User: A glutamate on one helix of my target, a VapC family toxin from an Actinomycetes type II toxin-antitoxin system, meets my nanobody through a salt bridge, a backbone hydrogen bond and side-chain packing.

The target is: MLVDTHILLWIAEDDPRLGERARELIGSRHPVYYSSMSVLELVIKKMRGRLRVANDICSHLDGEGLRQLPLVGEHSESIAEFPELIGHDPFDTVLLAQAKVKRLEFLTADRRLLALDYDWILDATK

The starting nanobody is: QVQLVESGGGLVQPGRSLRLSCAASGYINDAFRRAWYRQAPGKQRELVASITGSGSTNYADSVKGRFTISRDNGKNTVYLQMNSLKPEDTAVYYCNVNLGLYWGQGTQVTVSS

Co-folded model of the target and the binder:
């Protein structure tokens, strides 16, 4: 299962928006992936002063028991399979494409991605 | 619905030992870090000990050499062996998995003569 960047923050902050079913899914799946693109997004937010994340994000996530999913060129090319997402956040679009190429469940709270109505796109608020 | 349940807390004299247990009511991914936190009245919650999926441990300086964290994945259980207890160890002890993913309700430890 691949988790969205915001879900990493929700886990870290014990955010009540993370639903009970989503917590059970994260707890029972193996492996649970985070994308290298999520690391980039978190670093950008930290540089802008929006987050209190430590300098060793990858070591922290790996130590918690998550597994990194590296971005490769095929994942980037695969965003073309979602032409309806033109103009959507490129981080979220690439994560969705990674999940599709790797045949992973994708856990997100993004309403536009959930509206695509794929059975492998799971609602993090439930 | 998976729940964490702590047990083994109580009132003990200084210098004595306690063993805390935290049992999960269902399967939790064995790759996830387990941890014990504690919170004394009027203080912020602090990390006491953690153990990774690979068995690597970390301890707060105040408990090093006295406390030992261990886990039994076959029983979905994590333990905290607390030796040479001091009044300063008085707190509610919380079991944790993967930061905000799961928290127990806590067990009281009171060290008093």
């Amino acid at each position: 299962m691949l988790v969205d960047t915001h879900i990493l923050l929700w886990i870290a902050e014990d955010d009540p928006r993370l639903g009970e079913r989503a917590r059970e899914l994260i707890g029972s799946r193996h492996p649970v992936y985070y994308s290298s693109m999520s690391v980039l997004e978190l670093v950008i937010k930290k540089m802008r002063g929006r987050l209190r994340v430590a300098n060793d994000i990858c070591s922290h996530l790996d130590g918690e028991g998550l597994r990194q999913l590296p971005l490769v060129g095929e994942h980037s090319e695969s965003i073309a399979e979602f032409p309806e997402l033109i103009g959507h956040d490129p981080f979220d679009t690439v994560l969705l494409a990674q999940a599709k190429v790797k045949r992973l469940e994708f856990l997100t709270a993004d309403r536009r991605l959930l509206a695509l109505d794929y059975d492998w796109i799971l609602d993090a608020t439930k | 619905q998976v729940q964490l349940v702590e047990s083994g807390g109580g009132l003990v004299q200084p210098g004595r030992s306690l063993r805390l247990s935290c049992a999960a009511s269902g399967y939790i991914n064995d790759a996830f870090r387990r941890a014990w936190y504690r919170q004394a009245p009027g203080k912020q919650r602090e990390l006491v000990a953690s153990i990774t999926g690979s068995g690597s441990t970390n301890y707060a300086d105040s408990v090093k050499g006295r406390f030992t964290i261990s886990r039994d994945n076959g029983k979905n259980t994590v333990y905290l062996q607390m030796n040479s207890l001091k009044p300063e160890d008085t707190a509610v002890y919380y079991c944790n998995v993967n930061l905000g993913l799961y928290w127990g309700q806590g067990t009281q430890v009171t060290v008093s003569s």

How do they fit together?

Model: That glutamate is target E64, paired with binder R33, numbering sequentially along each chain. Also in the binder's CDR1, N29 hydrogen-bonds to target G27, R29 and H30, and F32 covers a patch around target I26. In CDR3, L99, G100 and L101 reach target I11, A12 and R23. All structures and outcomes here are model predictions, so experiments might show otherwise. Each mutant is compared with the parent sequence, the best design so far.

User: Take binder mutations I28N, N29G and F32R. I28 grazes target G27, N29 makes those hydrogen bonds, and F32 rests against target I26, G27, V32 and G65. True or false: predicted binding falls below the parent sequence's.

Model: True, it is predicted to bind far less well, with no reliable placement. Removing a hydrogen-bonding side chain and putting charge on a nonpolar patch could both hurt.

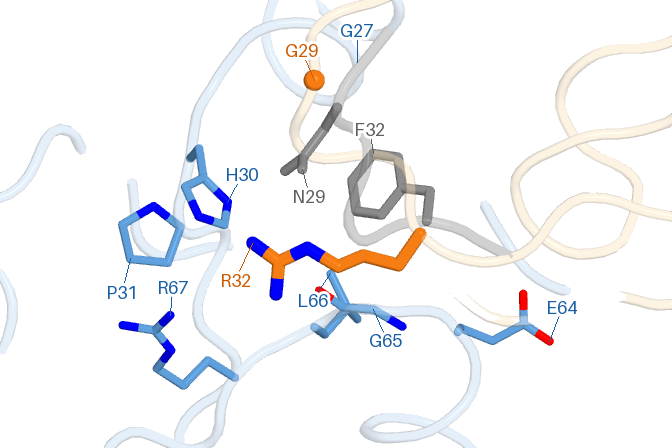
F32R and N29G overlaid on the parent pose near target G27, H30 and G65, with old side chains gray, new ones orange and target residues blue. Each close-up shows one of several predicted models, with close polar atoms joined by dashes; some don't hold up in repeat predictions, and the text doesn't count them.

User: Is I28H, changing just the residue that grazes target G27, worth synthesizing for tighter binding?

Model: No, it is predicted to bind much worse, and its pose is uncertain. So faint a contact doesn't explain this; isoleucine may help shape the loop.

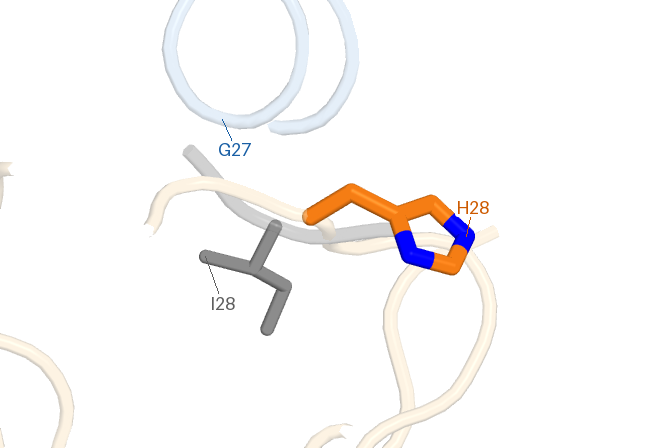
I28H overlaid on the parent pose beside target G27.

User: Would F32H, G100F and Y102F change predicted binding? F32 covers its patch, G100's backbone bonds to target I11 and R23, and Y102 brushes target R23, E24 and G27.

Model: Yes, modelled binding is far weaker, without a dependable pose. Histidine may be too polar for the patch, or phenylalanine too bulky at 100; their effects can't be separated.

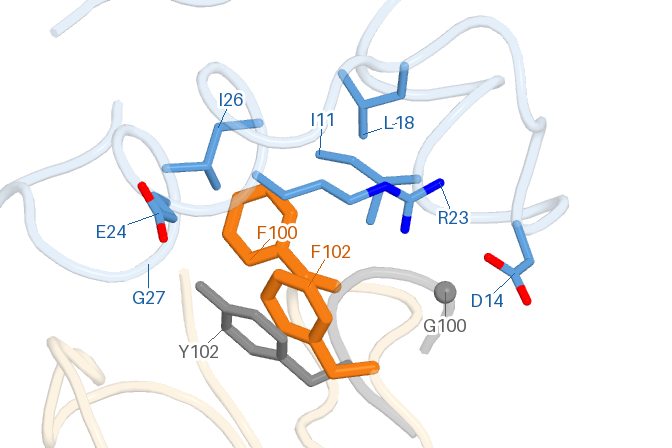
G100F and Y102F overlaid on the parent pose near target I11, D14 and R23.

User: Binder N98 lightly touches target I11 and E64. True or false: N98Q weakens predicted binding.

Model: True, the predicted loss is large, and no convincing complex forms. A longer polar side chain may fit poorly there, though the contacts leave the cause open.

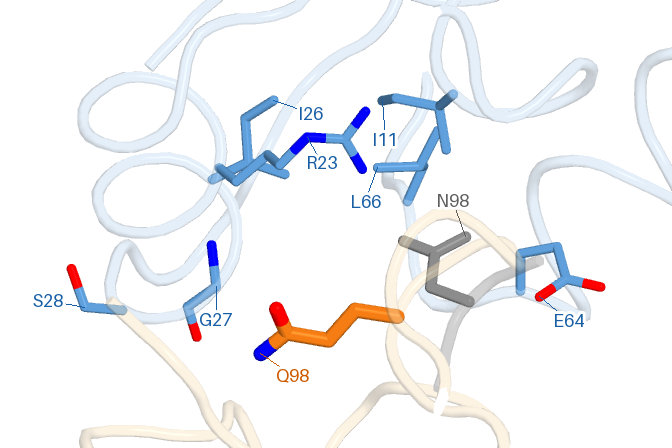
N98Q overlaid on the parent pose near target I11, E64 and L66.

User: Binder Y102 only skims target R23, E24 and G27. Is Y102E worth making for tighter binding?

Model: No, expect much worse binding, with no settled pose. Losing the ring and placing negative charge near target E24 may both be costly.

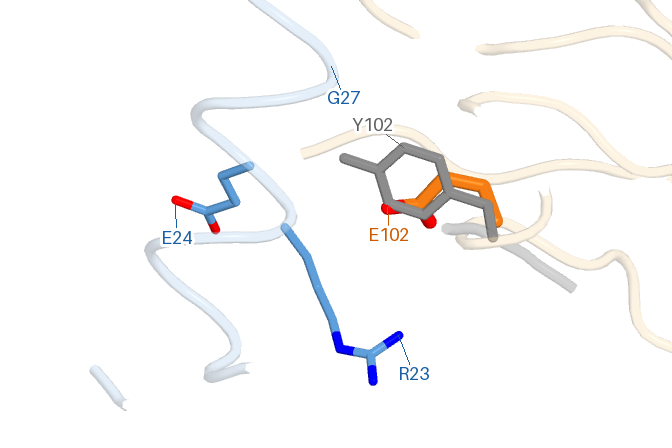
Y102E beside target R23, E24 and G27.

User: Binder D30 has no steady contact with the target. Would D30I make any difference?

Model: Yes, computed binding is far weaker, and the placement is unreliable. Interface contacts don't explain it; aspartate might support CDR1's conformation.

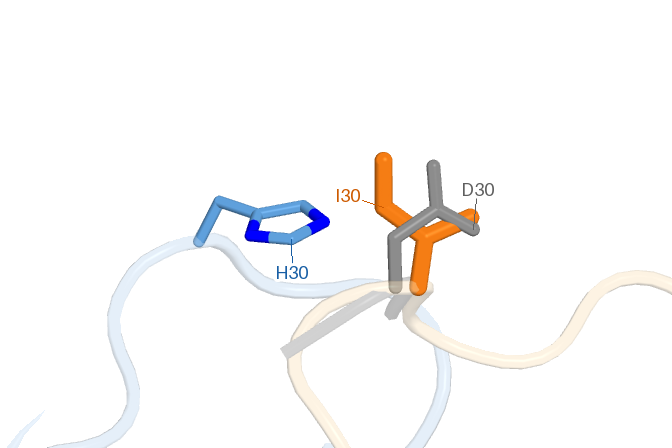
D30I near target H30.

User: True or false: F32L, replacing the ring against target I26, G27, V32 and G65, lowers predicted affinity.

Model: True, it is predicted to bind less well. Leucine keeps only the target G65 contact, suggesting that it takes a broad ring to span this patch.

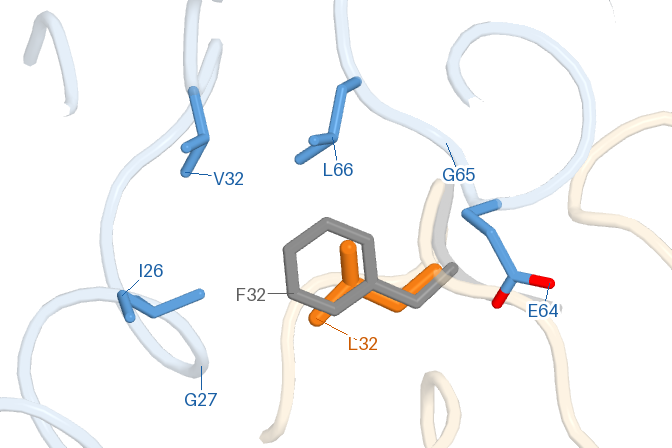
F32L among target I26, G27, V32 and G65.

User: Binder G100 bonds to target I11 and R23 through its backbone. Is G100N worth synthesizing?

Model: Yes, likely so: predicted binding is far stronger, and this becomes the parent sequence. Asparagine hydrogen-bonds to the backbone of target I11 and A12, lies against D14 and keeps the R23 bond. Binder L99 gains contacts with target I11 and E64, while binder R33 loses a bond to target G63. The small amide probably satisfies backbone groups that glycine cannot reach.

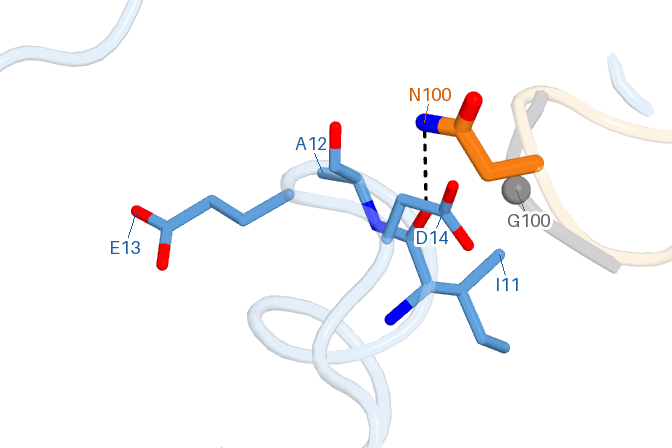
G100N beside target I11, A12, E13 and D14.

User: In this parent sequence, Y102 hydrogen-bonds to target R23's backbone. Would Y102F bind any differently?

Model: Yes, more strongly by prediction, so it is carried forward. Phenylalanine gives up that bond but settles against target R23 and G27, and binder L101 gains target I11. The ring may seat better without its hydroxyl.

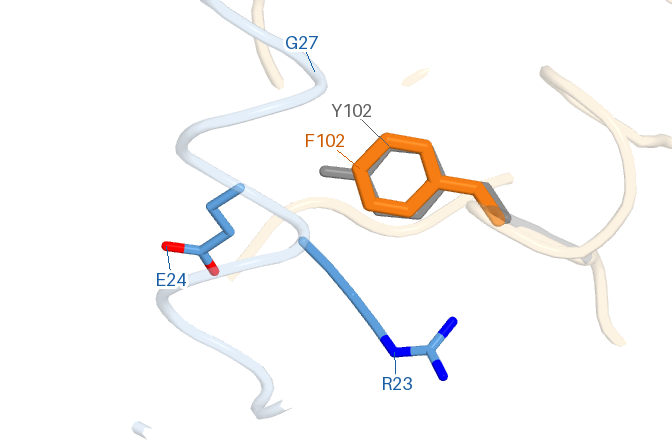
Y102F beside target R23, E24 and G27.

User: Consider F32Y, R33Y and L99V. F32's patch now includes target L66, R33 engages target G63 and E64, and L99 touches target I11, A12 and E64. True or false: predicted binding drops.

Model: True, it drops sharply in the prediction, leaving no trustworthy pose. Losing the salt bridge and shortening the leucine are plausible causes, but neither is isolated here.

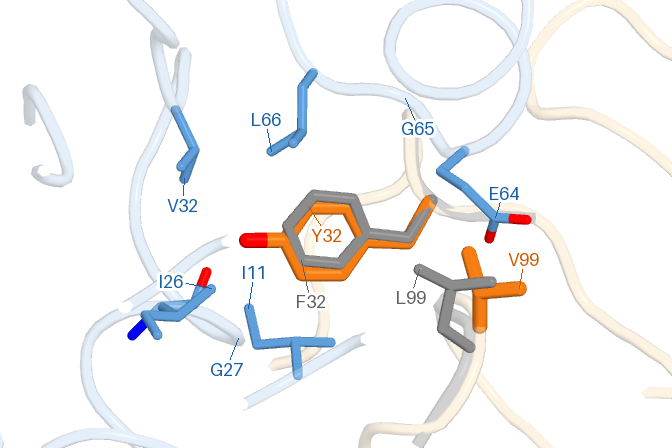
F32Y and L99V overlaid on the parent pose near target I11, I26 and E64.

User: Is a mutant with Y27S, F32Y and N98L worth making? Y27 leans on target S28, F32 covers the same patch, and N98 grazes target I11, E64 and L66.

Model: Yes, it is expected to bind better, and all three mutations join the parent sequence. Binder S27 only brushes target G27 and S28. Y32 loses target V32 but hydrogen-bonds to I26's backbone, and L98 packs against target E64 and L66. Binder L99 also reaches target H60, though two backbone bonds elsewhere disappear. The new bonding and nonpolar packing may outweigh the losses, but no single mutation can take the credit.

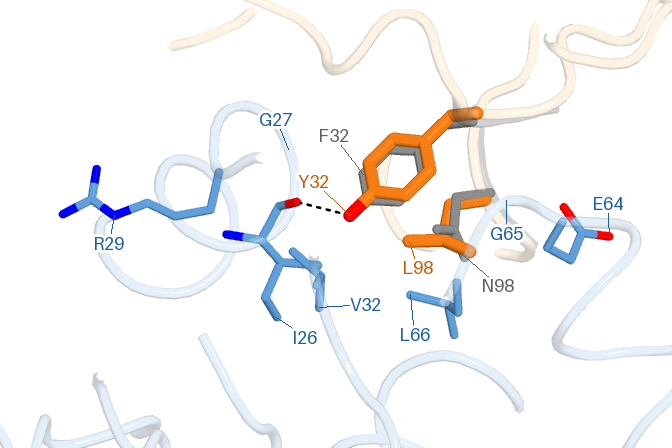
F32Y and N98L near target I26, E64, G65 and L66.

User: Binder R33 holds target E64 by salt bridge, backbone bond and packing. Would R33Y alone alter binding?

Model: Yes, modelled binding is far weaker. Tyrosine keeps the backbone bond and packing, which points to the lost charge pairing as the likely cause.

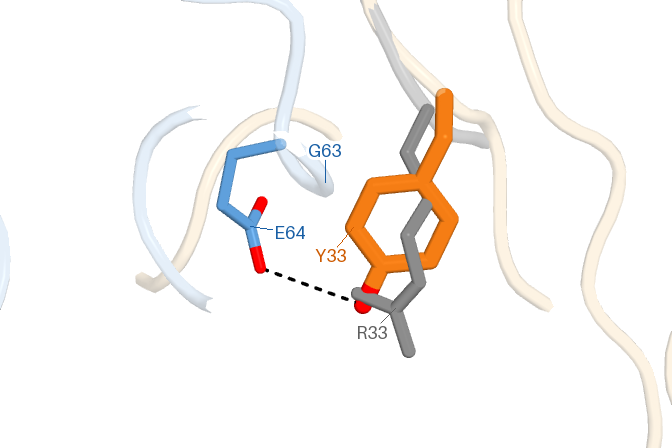
R33Y beside target G63 and E64.

User: Binder L98 sits against target E64 and L66. True or false: L98G is predicted to bind less well than the parent sequence.

Model: True, predicted binding weakens. Glycine scarcely reaches target I11 and E64, and binder N100 and L101 each lose a backbone bond. Leucine may both fill space and brace CDR3.

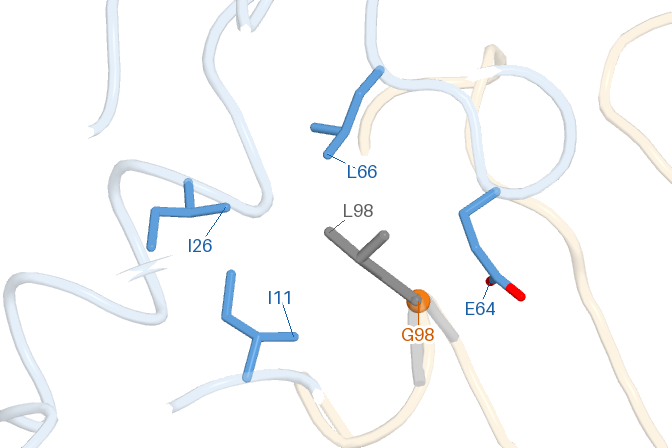
L98G near target I11, E64 and L66.

User: Are L98E, L99G and L101M worth synthesizing together? L98 touches target E64 and L66; L99, target I11, A12, H60 and E64; and L101, target I11, R23 and I26.

Model: No, computed binding is much worse, with no clear docking position. Charge repulsion from target E64 and lost nonpolar packing could each contribute.

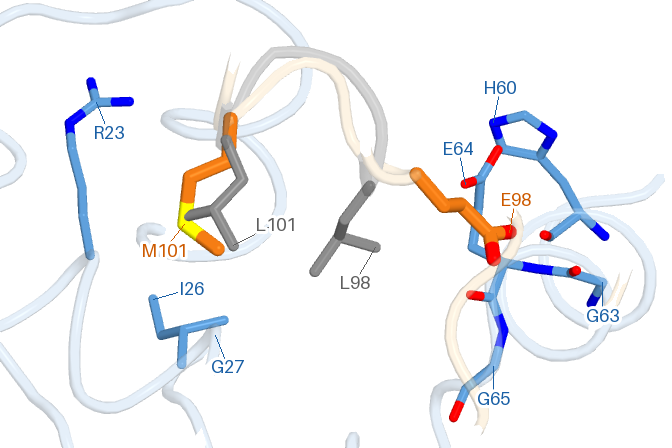
L101M and L98E overlaid on the parent pose near target R23, I26 and E64.

User: Would R33K, N100Q and L101F change things? R33 pairs with target E64, N100 bonds to target I11, A12 and R23, and L101 contacts target I11, R23 and I26.

Model: Yes, predicted binding is far weaker. Lysine keeps the salt bridge, but glutamine loses the hydrogen bonds and merely touches target A12. Phenylalanine adds target D14 and L18 while losing the backbone bond to R23. The larger side chains may displace CDR3, though individual blame is uncertain.

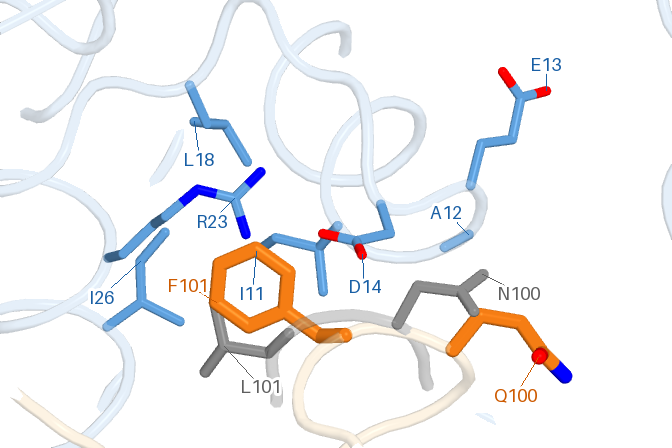
L101F and N100Q among target I11, A12, D14, L18 and R23.

User: True or false: L101G, removing the side chain against target I11, R23 and I26, reduces predicted affinity.

Model: True, it is modelled as binding less well. Its backbone bond to target R23 survives, but the packing goes and binder N100 loses two hydrogen bonds. Leucine probably helps hold its neighbour in place.

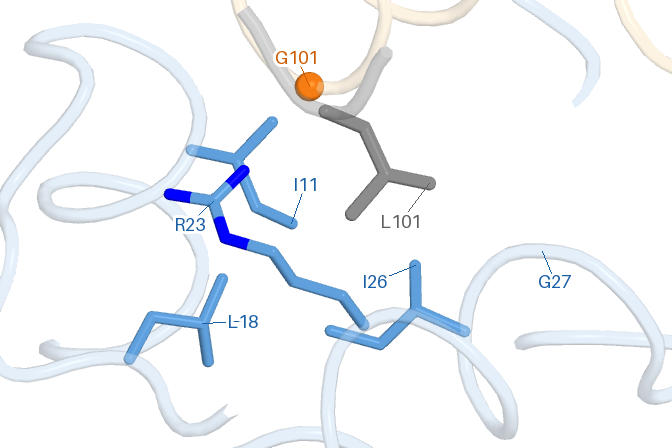
L101G near target I11, R23 and I26.

User: Is R33N, replacing the arginine paired with target E64, worth making for tighter binding?

Model: No, it is expected to bind worse. Asparagine keeps the backbone bond and packing and adds a bond to target G63's backbone, which apparently cannot make up for the missing salt bridge.

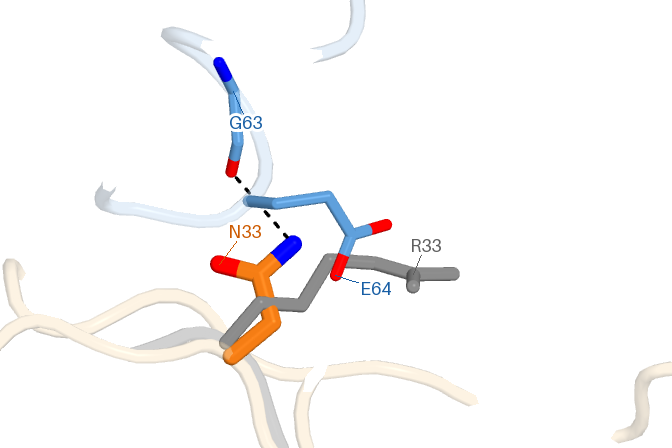
R33N beside target G63 and E64.

User: Which design comes out best, and what does this target want?

Model: The best carries Y27S, F32Y, N98L, G100N and Y102F, and is predicted to bind far better than the start.

Its sequence is: QVQLVESGGGLVQPGRSLRLSCAASGSINDAYRRAWYRQAPGKQRELVASITGSGSTNYADSVKGRFTISRDNGKNTVYLQMNSLKPEDTAVYYCNVLLNLFWGQGTQVTVSS

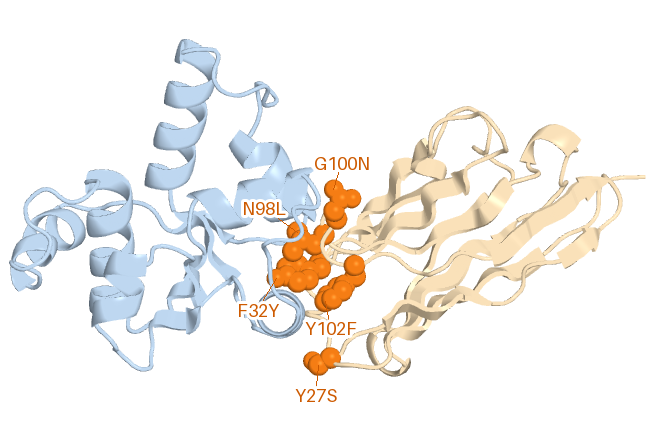
The whole final complex, with the target pale blue, the binder pale orange and side chains that differ from the start as orange spheres.

In the binder's CDR1, the predictions favor a broad aromatic ring at 32 over target I26, G27 and G65, and a positive charge at 33 for target E64, with N29 keeping its bonds to the target backbone. In CDR3, they favor asparagine at 100 for the backbone of target I11 and A12, leucines at 98, 99 and 101 against target I11, I26, E64 and L66, and phenylalanine at 102 against target R23 and G27.

They disfavor neutral residues at binder position 33, glycine at 98 or 101, glutamine at 98 and glutamate at 102. Larger side chains at 100 also look risky, though they appear only alongside other mutations. Finally, the predictions favor keeping binder I28 and D30, even though both make little contact with the target.